Engineer: What are the two proteins here? The target is tail protein X from Cyanophyceae, possibly one domain of it.

Target sequence: MEFTAYQTLQGQRWDAIAQAVYGSPYAYEGIIFANPQYRHLLQLPGGVVLRIPVVAQTEPTIPKELLPPWKR

Starting nanobody, the first template: DVQLVESGGGLVQPGGSLRLSCAASGRTSSINLMGWFRQAPGKEREFVVAITREGGTIDAVSLEGRFTISRDNAKNTVYLQINSLRPEDTAVYYCASRSPNSGIFRMTTEEFDYWGQGTLVTVSS

The predicted pose of the binder on its target:
């Protein structure tokens, strides 16, 4: 198991990226911290690859026996 | 189409360093990500490090920064500097590229479109 990445579309804002990867437009701060080289941009160019932290900030609580193996 | 050619592999002693090169040709303007995987004998091919057109890097955390990638856009070439080599770094090193520019993906072999033939790195005492 490696890590999750997100390749941007031209002109995406951070909240749109957070919506696409976490299901919440508010959860973008961790994405910015994982990719500090882009923190100054309001909109990202297309074709940029971002490291997406594995966090459960916006996901509902799920019983542990139903979680995927990498979340145990 | 894109062709990738690796070079720079060889035999080195533990603690040594090696620099690998990957030259891209063909439809290189479509490449958004270039990087390196490796495959040790009897193991699955695993992600090492990658670099974007903008110079951003993404690496496998388990390699602890011993692997540094750089890119010469004028030559369409990426370089992998491998330092403090250990016997467990012995593997065939593959250059790979990814053209798609959107969406969520994992750093796995299925996500990369084009591959080189590989260059062997052997670290022996």
């Amino acid at each position: 198991m490696e890590f999750t990445a997100y390749q941007t579309l031209q002109g995406q804002r951070w909240d749109a990226i957070a919506q696409a990867v976490y299901g919440s437009p508010y959860a973008y701060e961790g994405i910015i911290f994982a990719n500090p080289q882009y923190r100054h941009l309001l909109q990202l160019p297309g074709g940029v690859v971002l490291r997406i932290p594995v966090v459960a900030q916006t996901e509902p609580t799920i019983p542990k026996e139903l979680l995927p193996p990498w979340k145990r | 189409d894109v062709q990738l050619v690796e070079s720079g592999g060889g035999l080195v002693q533990p603690g040594g360093s090696l620099r690998l090169s990957c030259a891209a040709s063909g439809r290189t303007s479509s490449i958004n990500l270039m990087g390196w995987f490796r495959q040790a004998p009897g193991k699955e091919r695993e992600f090492v490090v990658a670099i974007t057109r903008e110079g951003g890097t993404i690496d496998a955390v388990s390699l602890e920064g011993r692997f540094t990638i750089s890119r010469d856009n004028a030559k369409n070439t990426v370089y992998l500097q491998i330092n403090s080599l250990r016997p467990e770094d012995t593997a065939v090193y593959y250059c790979a590229s990814r053209s798609p520019n959107s969406g969520i993906f994992r750093m796995t072999t299925e996500e990369f479109d084009y591959w080189g033939q590989g260059t062997l790195v052997t670290v022996s005492s």

How does the nanobody sit?

Analyst: Numbering runs sequentially along each chain. The structures are modelled, and every effect on binding is a prediction drawn from those models, not a laboratory measurement. In the starting model, the binder's CDR3 lies along the target strand F3 to T8. G103, F105 and M107 form backbone-to-backbone hydrogen bonds with target Q7, A5 and F3. Binder I104 packs against target Y6 and V21, and R98 hydrogen-bonds to Q7. From CDR2, I58 packs on target F3, V49 and R51, T52 packs on V49, and D59 makes a salt bridge with R51. Framework residue F47 rests on F3.

Engineer: The first step is N32V, in CDR1. It trades a polar side chain for a greasy one of similar size. What happens?

Analyst: The mutation is predicted to be damaging, so the template stays. N32 makes only light contact with target Q7, and the model cannot place V32 with confidence. Perhaps valine suits a polar neighbor like Q7 less well.

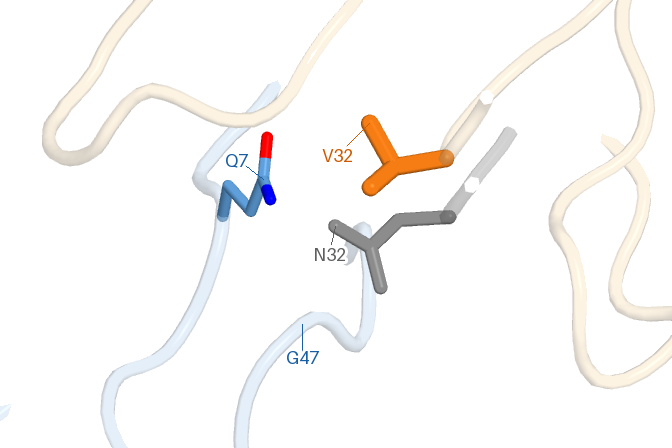
N32V in close-up, with the old side chain gray, the new one orange and target residues Q7 and G47 blue. Dashes in these pictures mark polar contacts in a single prediction; the text follows the consensus of the predictions, so the two can differ.

Engineer: Next come E54I in CDR2 and I104T in CDR3, made together. One adds grease, the other removes it.

Analyst: As a pair they are predicted to be damaging, and the template is kept. E54 lightly touches target G47, while I104 packs on Y6 and V21. Neither new side chain has a reliable position in the model. Threonine's smaller size may cost packing at 104, but the pair doesn't show which mutation matters.

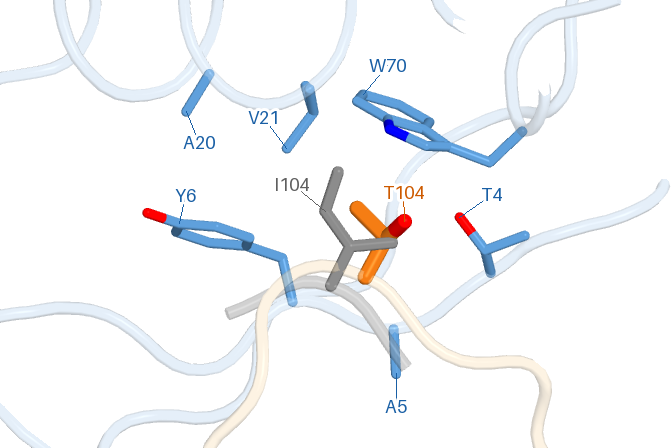
I104T in close-up, with target residues T4, Y6 and V21 among those drawn.

Engineer: The following step keeps 104 greasy but makes it aromatic: N101L + I104F, both in CDR3.

Analyst: This pair, too, is predicted to be damaging, and the template doesn't change. N101 sits lightly against target Q7, and I104 has its packing on Y6 and V21. The model is unsure where L101 and F104 go. Phenylalanine may be too bulky for the space isoleucine fills, though leucine could equally be at fault.

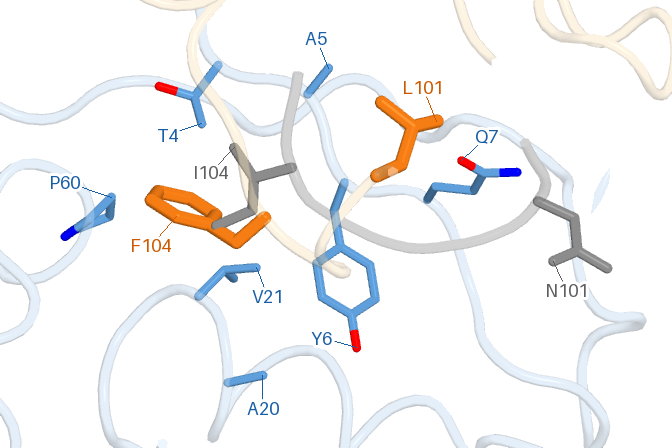
I104F and N101L in close-up, with target residues Y6, Q7 and V21 among those drawn.

Engineer: Now E54S alone, in CDR2. It removes a negative charge and shortens the side chain.

Analyst: Predicted to be damaging; the template holds. E54 has only a slight contact with target G47, and S54 has no dependable placement. The contacts don't explain the loss.

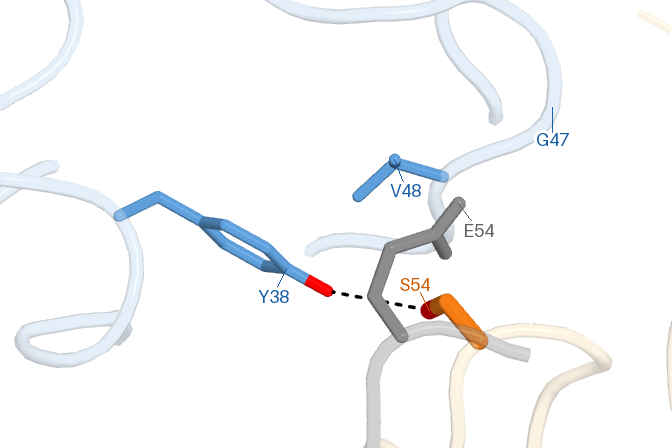
E54S in close-up, with target residues Y38, G47 and V48.

Engineer: Then N32D in CDR1 with G56I in CDR2. The first adds a negative charge, the second a bulky side chain where there was none.

Analyst: The combination is predicted to be damaging, so neither mutation is carried forward. N32 lightly meets target Q7 and G56 lightly meets Y38, and the model settles on no clear position for either replacement. An added charge at 32 may be unwelcome, but the two effects can't be separated.

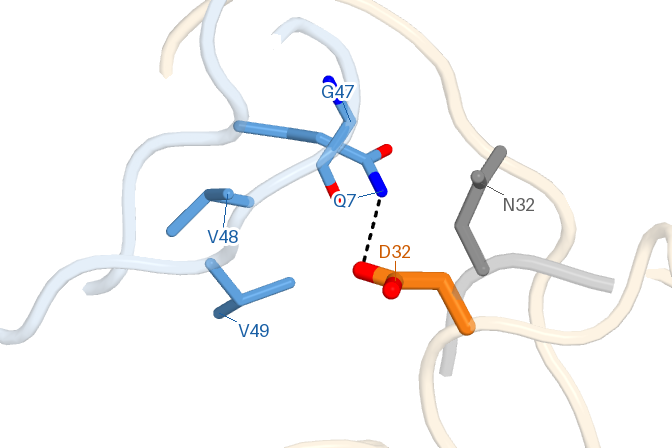
N32D in close-up, with target residues Q7, G47, V48 and V49.

Engineer: Position 32 again, this time N32Y: larger and aromatic, yet still able to hydrogen-bond.

Analyst: It is predicted to be damaging, and the template remains. Asparagine's light touch on target Q7 gives way to a tyrosine the model can't position confidently. Size is the likely problem, since tyrosine is much larger than asparagine.

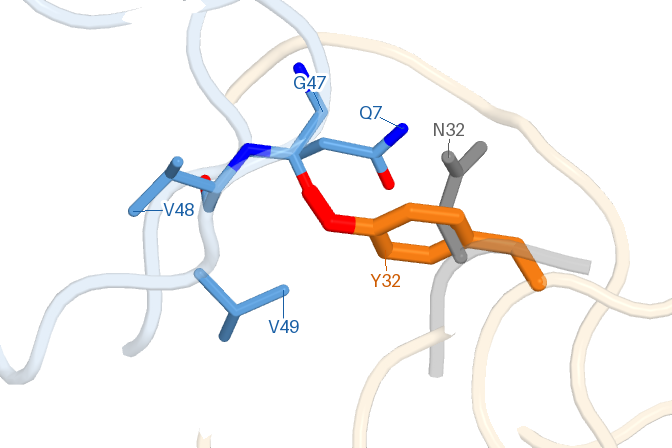
N32Y in close-up, with target residues Q7, G47, V48 and V49.

Engineer: The next step is N101F + E111N, both in CDR3.

Analyst: Together they are predicted to be damaging, and the template is unchanged. N101 brushes target Q7, while E111 has no lasting contact with the target. Neither replacement is placed with confidence. A large, greasy ring may suit polar Q7 poorly, but E111N could also contribute.

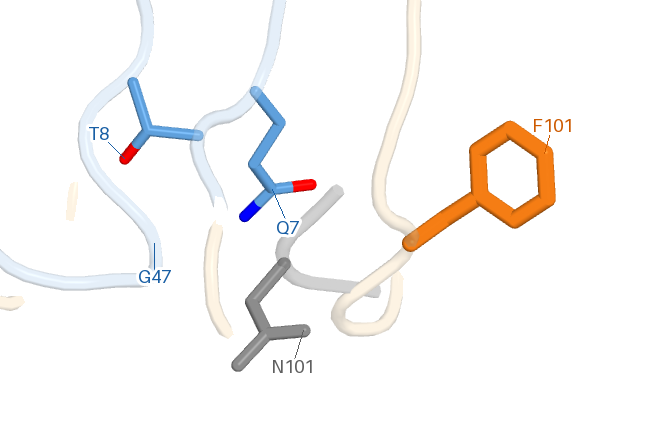
N101F in close-up, with target residues Q7, T8 and G47.

Engineer: Back to 104 with I104H, which brings a ring that is also polar.

Analyst: This one is predicted to be advantageous, and I104H enters the template. Isoleucine packs on target Y6 and V21. Histidine keeps both contacts, adds packing on T4 and hydrogen-bonds to it. That mix of ring and polarity probably explains the gain. Elsewhere, binder V61 gains packing on M1, while I58 loses V49 and the backbone of D59 loses a hydrogen bond to R51.

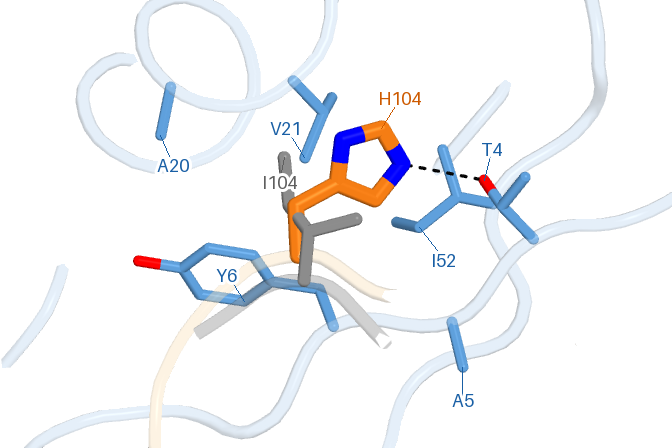
I104H in close-up, with target residues T4, Y6 and V21 among those drawn.

Engineer: Its neighbor is next: F105M, one hydrophobic side chain for another.

Analyst: It is predicted to be strongly damaging, so F105 stays in the template. F105 packs on target A5, Y6 and V49, and its backbone pairs with A5. M105 has no trustworthy position in the model. Methionine is greasy but has no aromatic ring, which may be what this spot needs.

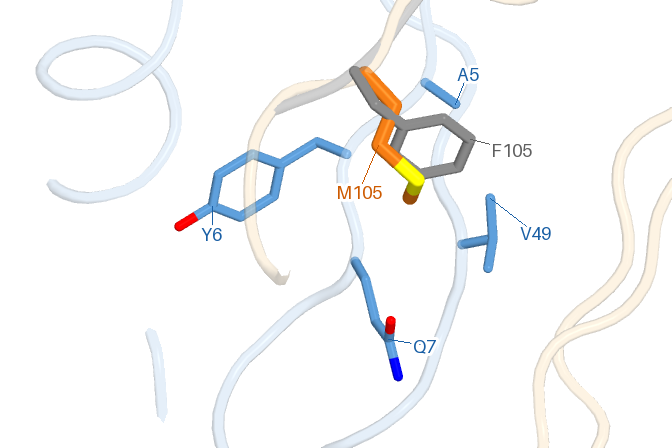
F105M in close-up, with target residues A5, Y6, Q7 and V49.

Engineer: Then E54G in CDR2 with P100K in CDR3. One mutation removes a charged side chain, the other introduces one.

Analyst: The pair is predicted to be advantageous, and both join I104H in the template. G54 gives up light contacts with target G47 and V48, while K100 touches Q7 as lightly as P100 did. The gains lie elsewhere in CDR2: the T52 side chain hydrogen-bonds to the backbone of G47, I58 packs on V49 again, and the D59 backbone regains its bond to R51. V61 loses M1, and F105 loses Y6 and V49. Glycine's lack of a side chain may let CDR2 settle differently, but the credit can't be divided.

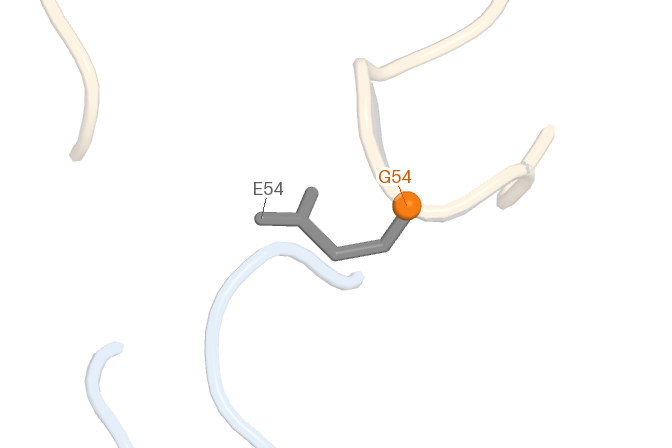
E54G in close-up, with the old binder laid onto the new pose and no target residue close enough to be drawn.

Engineer: The next step changes two neighbors in CDR3, H104N + F105M.

Analyst: Predicted to be strongly damaging as a pair; the template keeps H104 and F105. H104 hydrogen-bonds to target T4 and packs on Y6 and V21, while F105 packs on A5. The model places neither replacement confidently. Both mutations remove a ring, a plausible cause. F105M was also strongly damaging alone in the earlier template, so H104N can't be judged here.

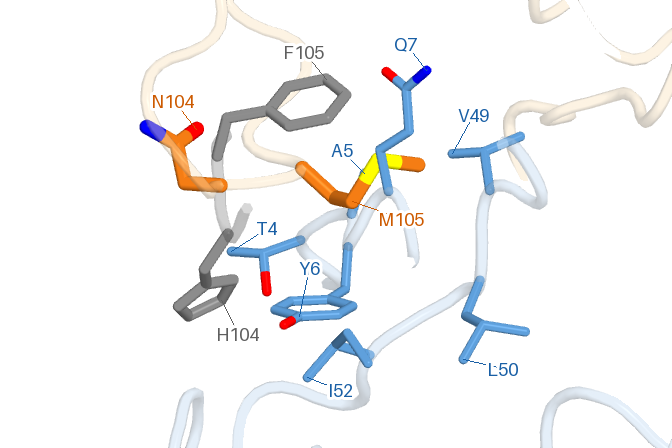
F105M and H104N in close-up, with the variant laid onto the earlier design's pose and target residues T4, A5 and Y6 among those drawn.

Engineer: Now N101S + R106Y, also in CDR3. The second swaps a positive charge for an aromatic ring.

Analyst: They are predicted to be strongly damaging together, and the template stands. The backbone of N101 loses its hydrogen bond to target Q7, and S101 keeps no firm contact. R106 only skims E2 and T4, whereas Y106 packs on T4. The added packing evidently doesn't compensate. Losing a positive charge near negative E2 may hurt, but this step can't separate the two mutations.

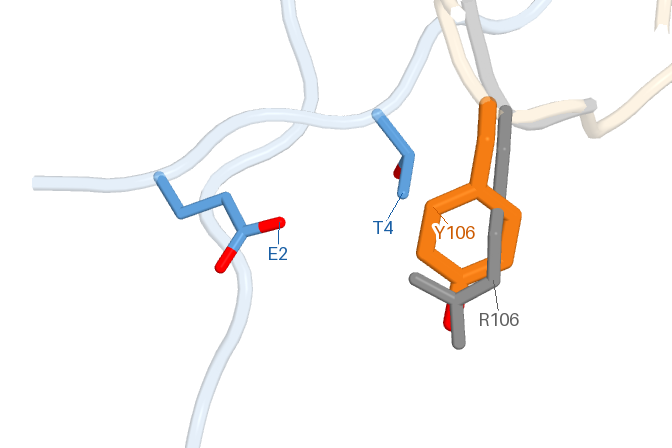
R106Y in close-up, with target residues E2 and T4.

Engineer: The same arginine changes again in D59Y + R106N, which also alters CDR2.

Analyst: This is another pair predicted to be strongly damaging, and the template is retained. D59 has a salt bridge and a backbone hydrogen bond to target R51. In the variant the binder sits differently: Y59 pairs backbone to backbone with A5, while N106 hydrogen-bonds to T4 and packs on Y22 and V54. Loss of the D59 charge opposite R51 is a likely factor, though R106N may share the blame.

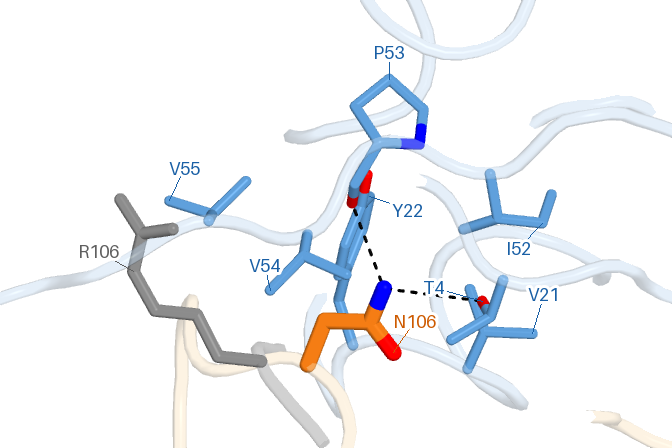
R106N in close-up, with the old binder laid onto the new pose and target residues T4, Y22 and V54 among those drawn.

Engineer: What does R106Y do by itself?

Analyst: Alone, it is predicted to be strongly damaging, and R106 remains in the template. So this mutation is enough to cause a large loss without N101S. R106 has only light contacts with target E2 and T4, and Y106 can't be placed reliably. The lost positive charge near E2 remains a reasonable inference.

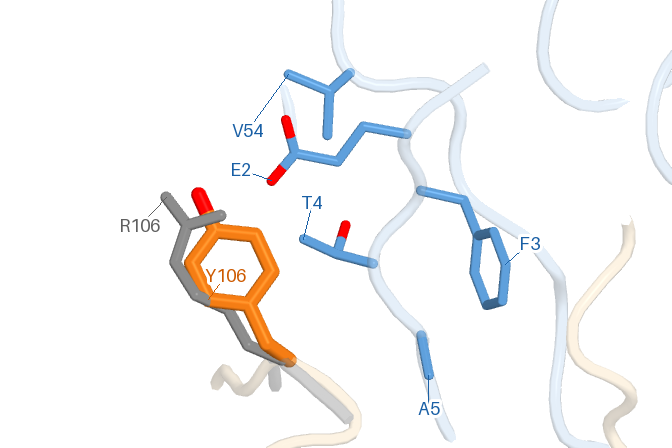
R106Y in close-up, with the variant laid onto the earlier design's pose and target residues E2 and T4 among those drawn.

Engineer: T57N is a smaller change, in CDR2.

Analyst: It is predicted to be damaging, so the template keeps T57. Threonine lightly touches target V49; asparagine makes no steady contact, and T52 loses its hydrogen bond to the backbone of G47. Asparagine is more polar, which may suit V49 less.

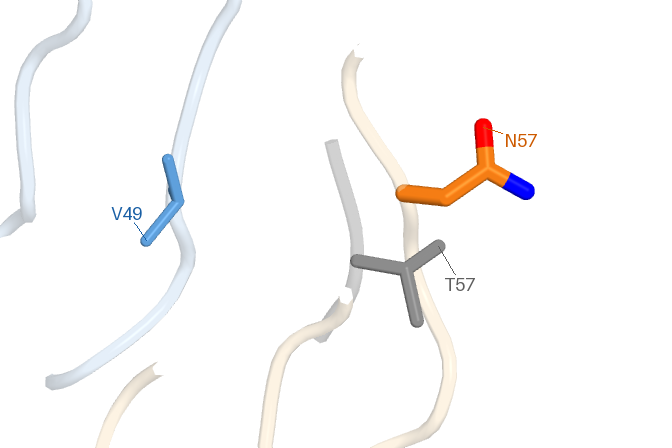
T57N in close-up, with target residue V49.

Engineer: G103R puts a long, charged side chain where CDR3 had none. Does it fit?

Analyst: The mutation is predicted to be advantageous, and it joins the template. R103 keeps the backbone pairing with target Q7. Its side chain adds hydrogen bonds to Y6 and to the backbone of Q7, and packs on Y6, Q7 and L9. Its length and polarity likely account for the gain, despite the loss of N101's backbone bond to Q7 and S102's packing on L9.

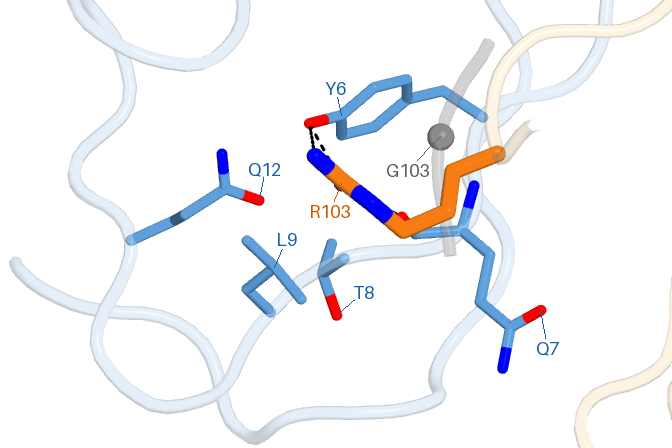
G103R in close-up, with target residues Y6, Q7 and L9 among those drawn.

Engineer: Next, T57M in CDR2 and M107W in CDR3, both toward larger hydrophobic side chains.

Analyst: The two are predicted to be strongly damaging together, and the template keeps T57 and M107. T57 grazes target V49; M107 packs on F3, T4 and A5. Neither new side chain finds a confident position. Tryptophan may be too bulky at 107, but T57M isn't ruled out.

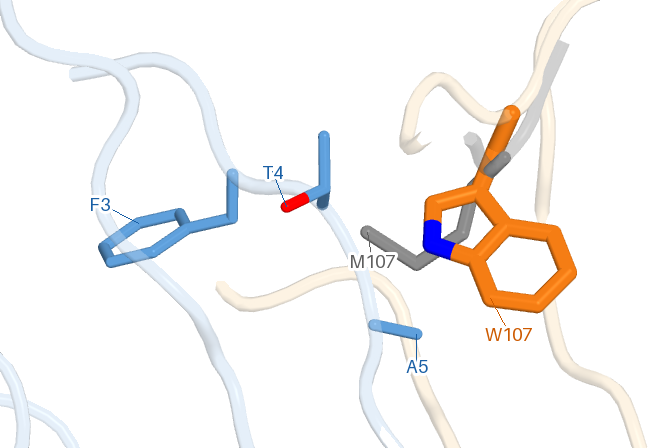
M107W in close-up, with the variant laid onto the earlier design's pose and target residues F3, T4 and A5.

Engineer: And F105S, which makes that position small and polar?

Analyst: It is predicted to be strongly damaging, and F105 stays. S105 keeps the backbone pairing with target A5 but loses the packing on it. R103 also loses its hydrogen bond to Y6, and M107 its packing on F3 and T4. Serine is probably too small and polar here; backbone pairing alone isn't enough.

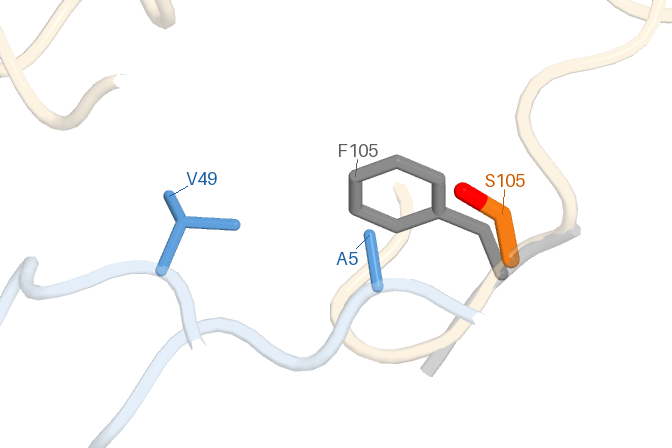
F105S in close-up, with target residues A5 and V49.

Engineer: Which design comes out on top?

Analyst: The template carrying E54G + P100K + G103R + I104H. Together these mutations are predicted to be strongly advantageous over the start, though whether the design really binds is unknown.

Final design: DVQLVESGGGLVQPGGSLRLSCAASGRTSSINLMGWFRQAPGKEREFVVAITRGGGTIDAVSLEGRFTISRDNAKNTVYLQINSLRPEDTAVYYCASRSKNSRHFRMTTEEFDYWGQGTLVTVSS

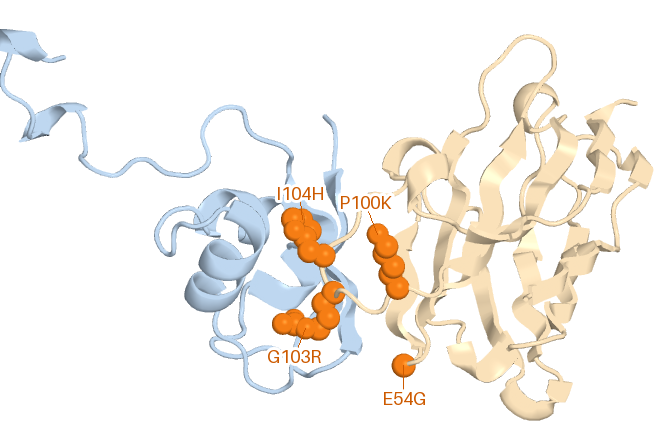
The whole final complex, with the target pale blue, the binder pale orange and the side chains that differ from the start as orange spheres.

Engineer: So what does this target want from a binder?

Analyst: The predictions favor a CDR3 that pairs with the target's F3 to Q7 strand and has the right side chains along it. At 103, a long, positively charged arginine reaches Y6, Q7 and L9. At 104, histidine combines packing on Y6 and V21 with a hydrogen bond to T4. Position 105 wants phenylalanine: methionine and serine each fail alone. Methionine at 107 covers F3, T4 and A5, and tryptophan there is doubtful. Arginine at 106 is worth keeping despite its light contacts.

In CDR2, a negative charge at 59 suits target R51, though D59Y was tried only alongside R106N. I58 offers hydrophobic packing on A5, V49 and R51, and T57 is better than asparagine. Glycine at 54 and lysine at 100 are favored only as a pair. In CDR1, keep N32, since valine and tyrosine are each predicted to do harm. Above all, avoid giving up the ring at 105 or the positive charge at 106.